Side-chain replacements in a minibinder for the copper chaperone PCu(A)C

An arginine stands out on one strand of the copper chaperone PCu(A)C, a long, positively charged side chain in a site that also offers several methionines and loops carrying isoleucines and lysines. This protein is our target, and the binder is a 73-residue minibinder with three helices.

The target sequence: MYSKNMNKLTAKNSLNSLLKMFALTFSLFYVLSSMAAQNIDVSEAYVRATIPGTKISSAYMTIANHSANDVKLVAVKGAISDRIEIHEHTMADGMMKMRQVESLLIKSHDTTVLQPSGYHLMIFNLEKPLVPEQTVKLTLIFDNKNEVELELPVQSIKKQKKKAHEHHH

The starting binder: SLAEKILKMFNLLISLLKKAAKKDKKLRKEIKLFIKVLKMVKKYVAKNPDVKENYKILMDLIDLVYPYIKGVM

Predicted starting complex, target first:
């Protein structure tokens, strides 16, 4: 009677096929997870030119999270300053409020904007002035351990810089 | 109007910076530079008909000066 031997051979082949399917599925999952982890895009980033004689500036940008999970911006680093903070500007019933926040949520498949009158980066303790036509390097650090390195152009407070030169003559 | 509110906000910021300059001897020189710039920008804003641009300029300046005025608000 040969059926027992056929069943044993068939079971071994089925186990090997199952292991191959599991390994293929696991490899595909690993590749997809890696692609999702690289899905933070930053656009329209800039740093404010310093007012001469001051040691403070601000930075603005748009952060898009294309991944399947919420992420939080938890720190910003850069060689220009040892103190870069995430701040929120709000207006409530005629009261101007600005506060430091410990993190900034960027929802899955959503975009968060850092802009004047909203969320922004404050850059303190600048030892060198930031002037237009320069670029600044900042590193965004997220709670999922991702880091995004940026080169940000330095932008003037446009017409005030030009007007200040013209007005006093 | 929004244009009038923007100018009132410039005046408020200048007033708060003057108060901060009296209070903070260490930062007084730097705060006085901000006052000088805000006065120049206020003159520009008063003549500029583009209210959206003027609002953006005001918000940019608020971001920069807030650390100096926080303690006197």
């Amino acid at each position: 009677m040969y059926s027992k031997n056929m069943n044993k051979l068939t079971a071994k082949n089925s186990l090997n096929s199952l292991l191959k399917m599991f390994a293929l599925t696991f490899s595909l999952f690993y590749v997809l997870s890696s692609m999702a982890a690289q899905n933070i895009d930053v656009s329209e980033a800039y740093v404010r030119a310093t007012i001469p004689g001051t040691k403070i500036s601000s930075a603005y940008m748009t952060i898009a999270n294309h991944s399947a999970n919420d992420v939080k911006l938890v720190a910003v680093k850069g060689a220009i300053s040892d103190r870069i903070e995430i701040h929120e500007h709000t207006m409530a019933d005629g009261m101007m409020k600005m506060r430091q926040v410990e993190s900034l949520l960027i929802k899955s498949h959503d975009t968060t904007v850092l802009q004047p009158s909203g969320y922004h980066l404050m850059i303190f303790n600048l030892e060198k002035p930031l002037v237009p036509e320069q670029t600044v390097k900042l590193t965004l650090i997220f709670d999922n351990k991702n880091e995004v390195e940026l080169e940000l152009p330095v932008q003037s407070i446009k017409k005030q810089k030009k007007k200040a030169h013209e007005h006093h003559h | 109007s929004l244009a009038e509110k923007i100018l009132k906000m410039f005046n408020l910021l200048i007033s708060l910076l003057k108060k901060a300059a009296k209070k903070d001897k260490k930062l007084r020189k730097e705060i006085k530079l901000f006052i000088k710039v805000l006065k120049m920008v206020k003159k520009y804003v008063a003549k500029n008909p583009d209210v959206k641009e003027n609002y953006k300029i005001l918000m940019d300046l608020i971001d920069l000066v807030y650390p100096y005025i926080k303690g006197v608000m």

Every structure and every effect on binding here comes from computation, with nothing measured. Each candidate carries one replacement and is compared with the template, the best design so far.

What happens with D60A, on the binder's third helix? It is predicted to weaken binding. In the template, D60 forms a salt bridge with that arginine, target R48, and rests against target P116. The alanine version cannot be placed reliably, but a methyl group has no charge to offer, so losing the ion pair is the likely cost. D60 stays.

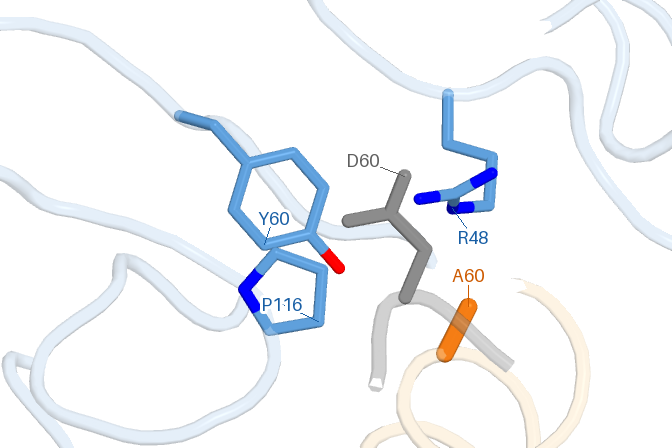
D60A is shown with the old side chain in gray, the new one in orange, and target R48, Y60 and P116 in blue. Here and below, any dashes link polar atoms that lie close in one sampled model; some don't hold up in repeat predictions, and the text doesn't count them.

How about K43Q, which removes a charge from the second helix? Predicted binding is about the same. Neither lysine nor glutamine keeps up a contact with the target. Elsewhere, binder D60 gains a hydrogen bond to target Y60 without evident benefit, and the template is unchanged.

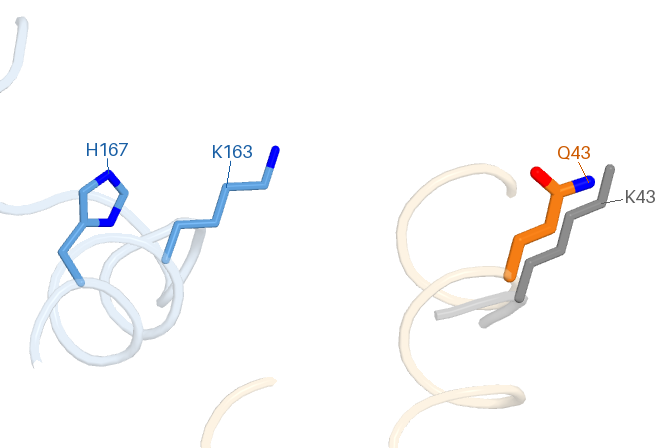
K43Q is shown with target K163 and H167.

What does a larger ring do in Y68W, on the third helix? The prediction is weaker binding. The tyrosine lies against target I56, whereas the tryptophan candidate has no dependable modelled arrangement. Perhaps the double ring fits poorly beside this target loop. We keep the tyrosine.

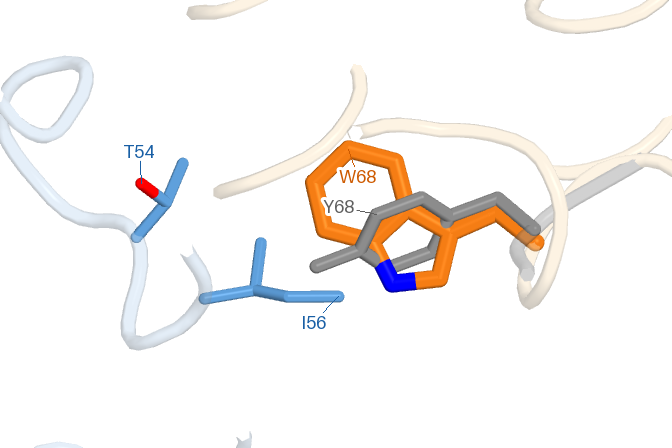
Y68W appears with target T54 and I56.

And if a ring on the same helix becomes a flexible chain, as in Y66M? This is predicted to weaken binding greatly. Binder Y66 both leans on target M98 and hydrogen-bonds to its backbone. Where the methionine would sit is uncertain, but it has neither the flat face nor the hydroxyl, and either loss could matter. Y66 remains.

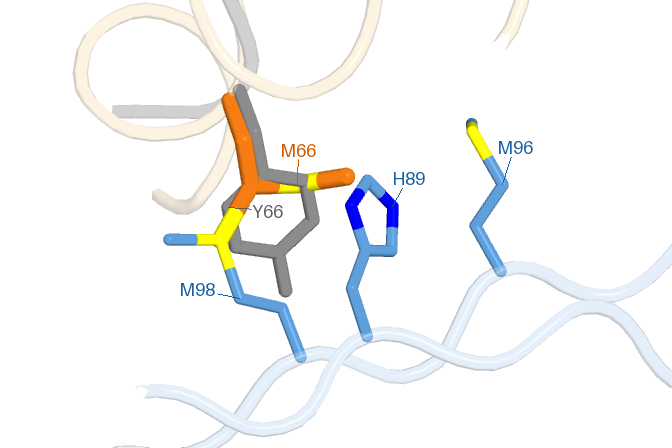
Y66M is drawn with target H89, M96 and M98.

Does one carbon matter in I62V, also on the third helix? Modelled binding hardly moves. Isoleucine touches target M96, and valine keeps that contact while also meeting target H89. Either branched hydrophobic side chain seems to serve, and the template retains I62.

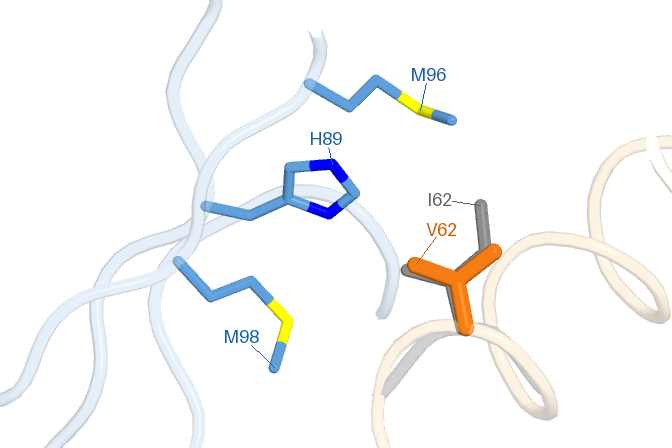
I62V is shown with target H89, M96 and M98.

What of the same trim earlier in that helix, I57V? It is predicted to leave binding much as it is. The isoleucine has no persistent partner on the target, while the valine touches target I157. That contact brings no clear advantage, so the replacement is not carried forward.

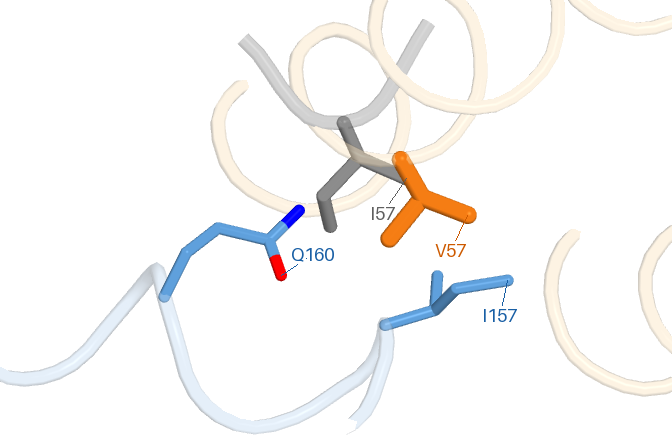
I57V appears with target I157 and Q160.

Suppose that position takes a charge instead, with I57E? A large weakening of binding is predicted, and the candidate settles into no trustworthy position. Since the isoleucine has no lasting target contact to lose, direct contacts do not explain this. With valine tolerated, a reasonable inference is that the spot needs a nonpolar side chain, either to support the binder's fold or to lie near target I157. I57 stays.

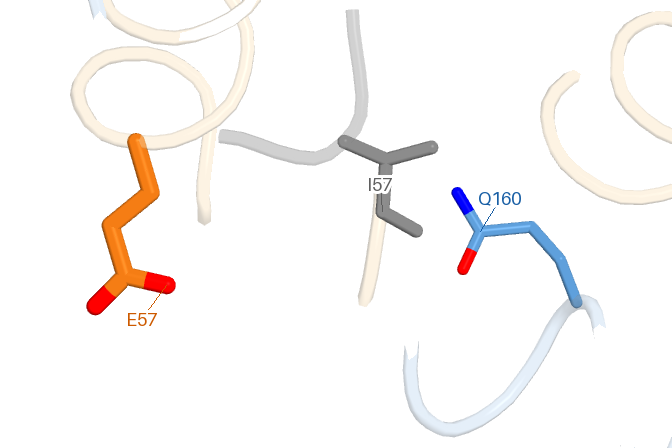
I57E is laid onto the earlier design's pose, with target Q160 drawn.

What follows from exchanging the third helix's proline, in P67I? Binding is predicted to weaken sharply. Proline is often unwelcome in a helix, yet this one nestles among target I56, M122 and F124. The isoleucine candidate gives no reliable picture of the complex. The compact ring, or the local shape it imposes, probably suits this hydrophobic patch, and we keep it.

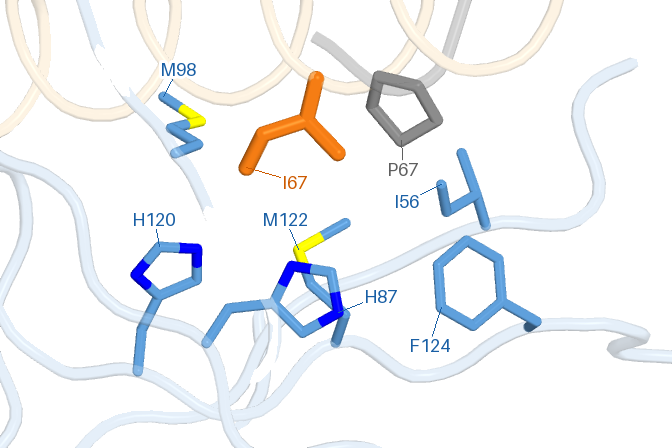
P67I is laid onto the earlier design's pose, among target I56, H87, M98, H120, M122 and F124.

How does L64V fare, one turn back along the helix? There is little change in predicted binding. Both side chains meet target S57. Binder L33 loses touch with target G53, and binder P67 with target M122 and F124, so some contacts can apparently loosen at little cost. The template keeps leucine.

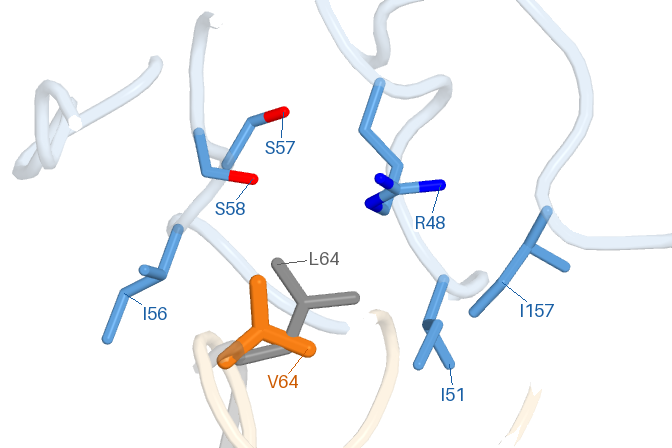
L64V is shown with target R48, I51, I56, S57, S58 and I157.

What about D24N, which turns an acid into an amide in a binder loop? Computed binding stays roughly level. Neither residue holds a contact with the target, which fits that result, although binder P67 again slips away from target M122. The replacement is left behind.

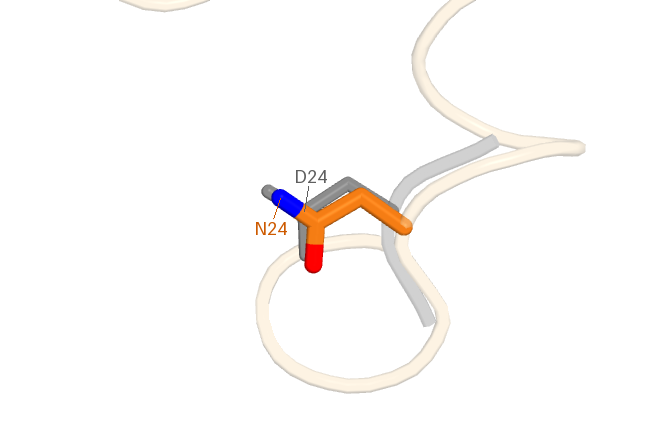
D24N is shown with no target residue close enough to draw.

And trading an acid for a ring on the second helix, with E30Y? That is predicted to weaken binding severely. The glutamate lies along target T54 and hydrogen-bonds to the backbone of target K55. No firm placement emerges with tyrosine, whose rigid bulk presumably cannot reproduce the carboxylate's approach to the loop backbone. E30 stays.

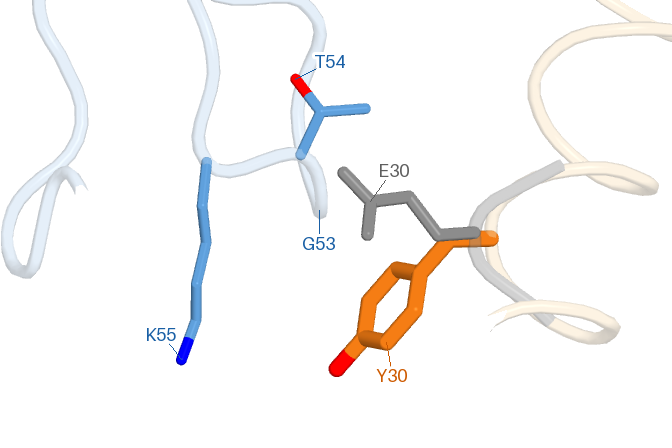
E30Y is laid onto the earlier design's pose, beside target G53, T54 and K55.

What does tyrosine do farther along that helix, in V41Y? It is predicted to strengthen binding greatly. Valine makes no sustained contact with the target, but tyrosine reaches target I157 and K158, and binder Y44 now meets K158 as well. The ring plausibly spans a gap, offering a broad surface to the isoleucine and to the hydrocarbon stem of the lysine. This candidate becomes the template.

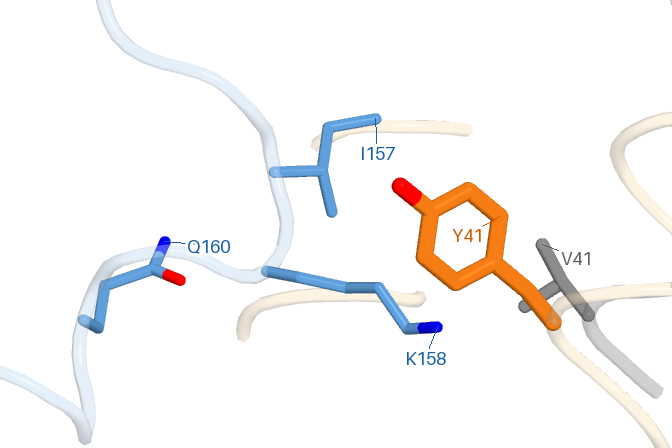
V41Y appears with target I157, K158 and Q160.

How does the new template respond to P67E? The prediction is much weaker binding. Here the proline touches target I56, M98, M122 and F124, and with glutamate the bound arrangement is unresolved. Burying a charge among those residues would be costly, but nonpolar isoleucine also fares badly, so proline's shape is the likelier common explanation. P67 is retained.

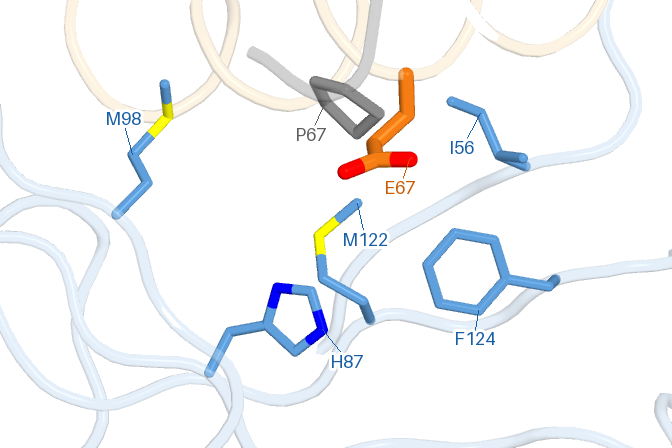
P67E is drawn with target I56, H87, M98, M122 and F124.

What if a leucine on the second helix becomes small and polar, as in L33S? Binding is predicted to strengthen. Both residues sit against target G53, so the contacts alone do not account for the gain. Serine may simply be more comfortable beside the exposed polar backbone of a glycine loop. S33 joins Y41 in the template.

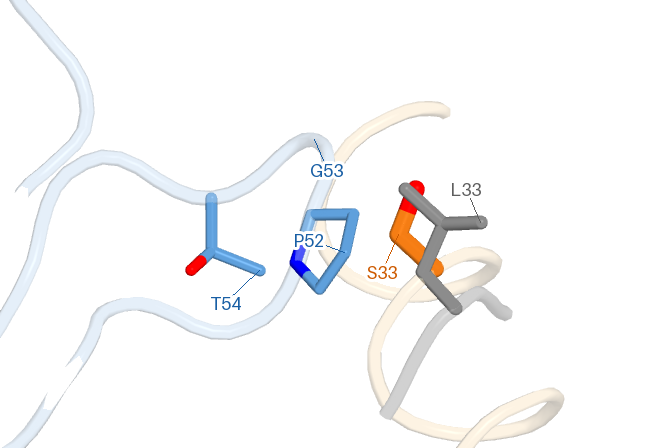
L33S is shown with target P52, G53 and T54.

What comes of adding bulk to the third helix with L64W? It is predicted to weaken binding by a wide margin. Leucine in this template touches target I51 and S57. Tryptophan keeps both, adds target R48, T50 and I56, and hydrogen-bonds to target S58. Meanwhile, binder I57 loses a contact it has by now made with target I157, and binder P67 parts from target I56. Given that valine is tolerated, the large ring probably wedges the surfaces out of register. Leucine stays.

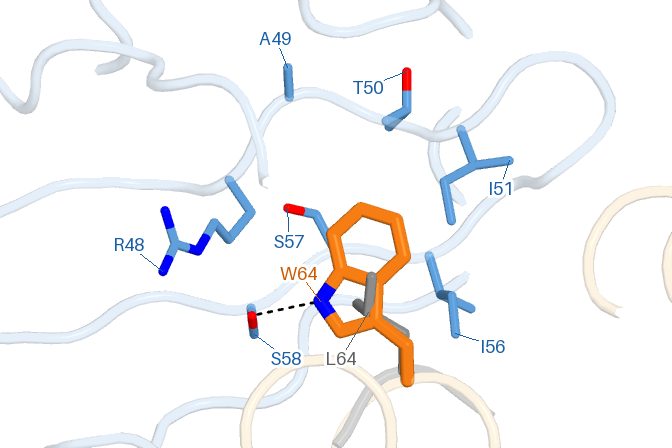
L64W appears with target R48, A49, T50, I51, I56, S57 and S58.

How about a single added carbon on the second helix, V37L? Weaker binding is predicted. Either side chain meets target I51, but with leucine, binder S33 loses its contact with target G53. The longer chain may nudge the helix away from that loop, and the template keeps valine.

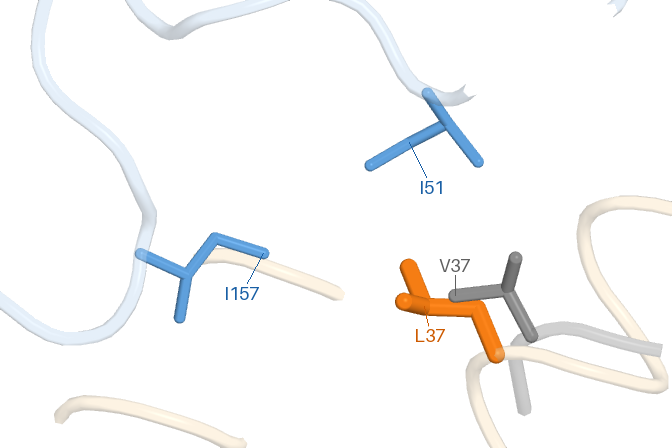
V37L is drawn with target I51 and I157.

What happens when D63P puts another proline into the third helix? This is predicted to strengthen binding. The aspartate hydrogen-bonds to target Y60, H89 and the backbone of S117, and touches target H120. Proline gives up those bonds and rests against target P116 and H120. Binder Y68 gains contact with target T54, while binder F34 and M59 lose target I56 and S117, respectively. One reading is that the hydrogen bonds scarcely repay the cost of stripping water from a carboxylate, and a compact nonpolar ring fits more cheaply. The replacement is carried forward.

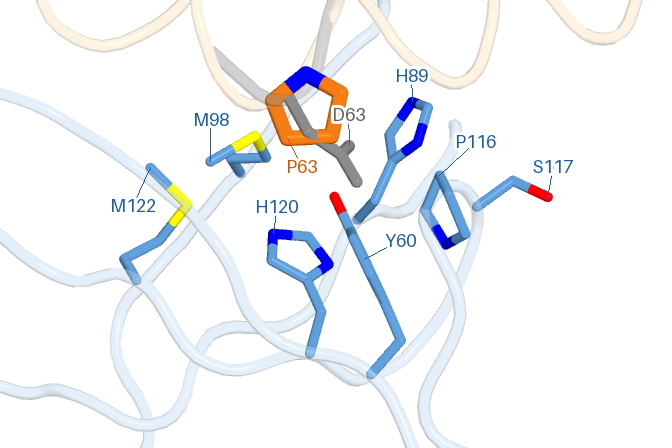
D63P is shown with target Y60, H89, M98, P116, S117, H120 and M122.

The best design overall combines V41Y, L33S and D63P, and is predicted to bind far more strongly than the starting binder, with a confidently modelled interface.

Its sequence: SLAEKILKMFNLLISLLKKAAKKDKKLRKEIKSFIKVLKMYKKYVAKNPDVKENYKILMDLIPLVYPYIKGVM

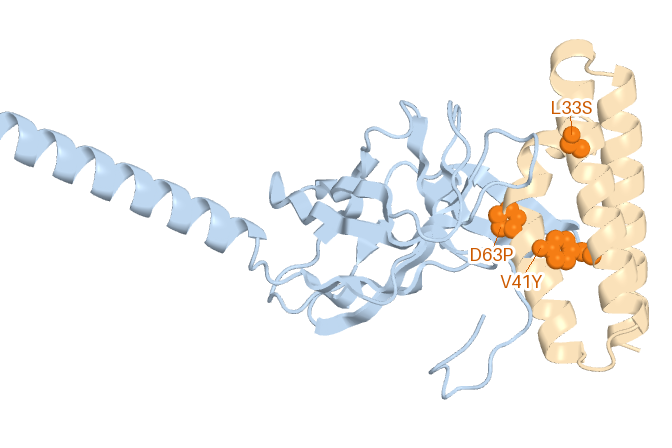
The whole final complex shows the target in pale blue and the binder in pale orange, with side chains that differ from the start as orange spheres.

So what does this target want from a binder? The predictions favor an interface carried by the second and third helices. On the second, they favor glutamate at 30 to meet the backbone of target K55, serine over leucine at 33, a compact valine at 37 against target I51, and tyrosine at 41 reaching target I157, the largest predicted gain. On the third, they favor aspartate at 60 to pair with target R48, proline at 63 against target P116 and H120, and proline at 67 against target I56 and F124. Tyrosines at binder positions 66 and 68 cover the target's M96 to M98 stretch and its T54 and I56, respectively, while modest aliphatic side chains suit binder positions 57, 62 and 64.

The predictions disfavor extra bulk at binder positions 37, 64 and 68, glutamate at 57 or 67, isoleucine at 67, methionine at 66, and the tested removals of the acids at 30 and 60. Overall, they favor a large side chain where there appears to be a gap to span and a compact one where the surfaces already meet, even when a bulkier residue would touch more of the target.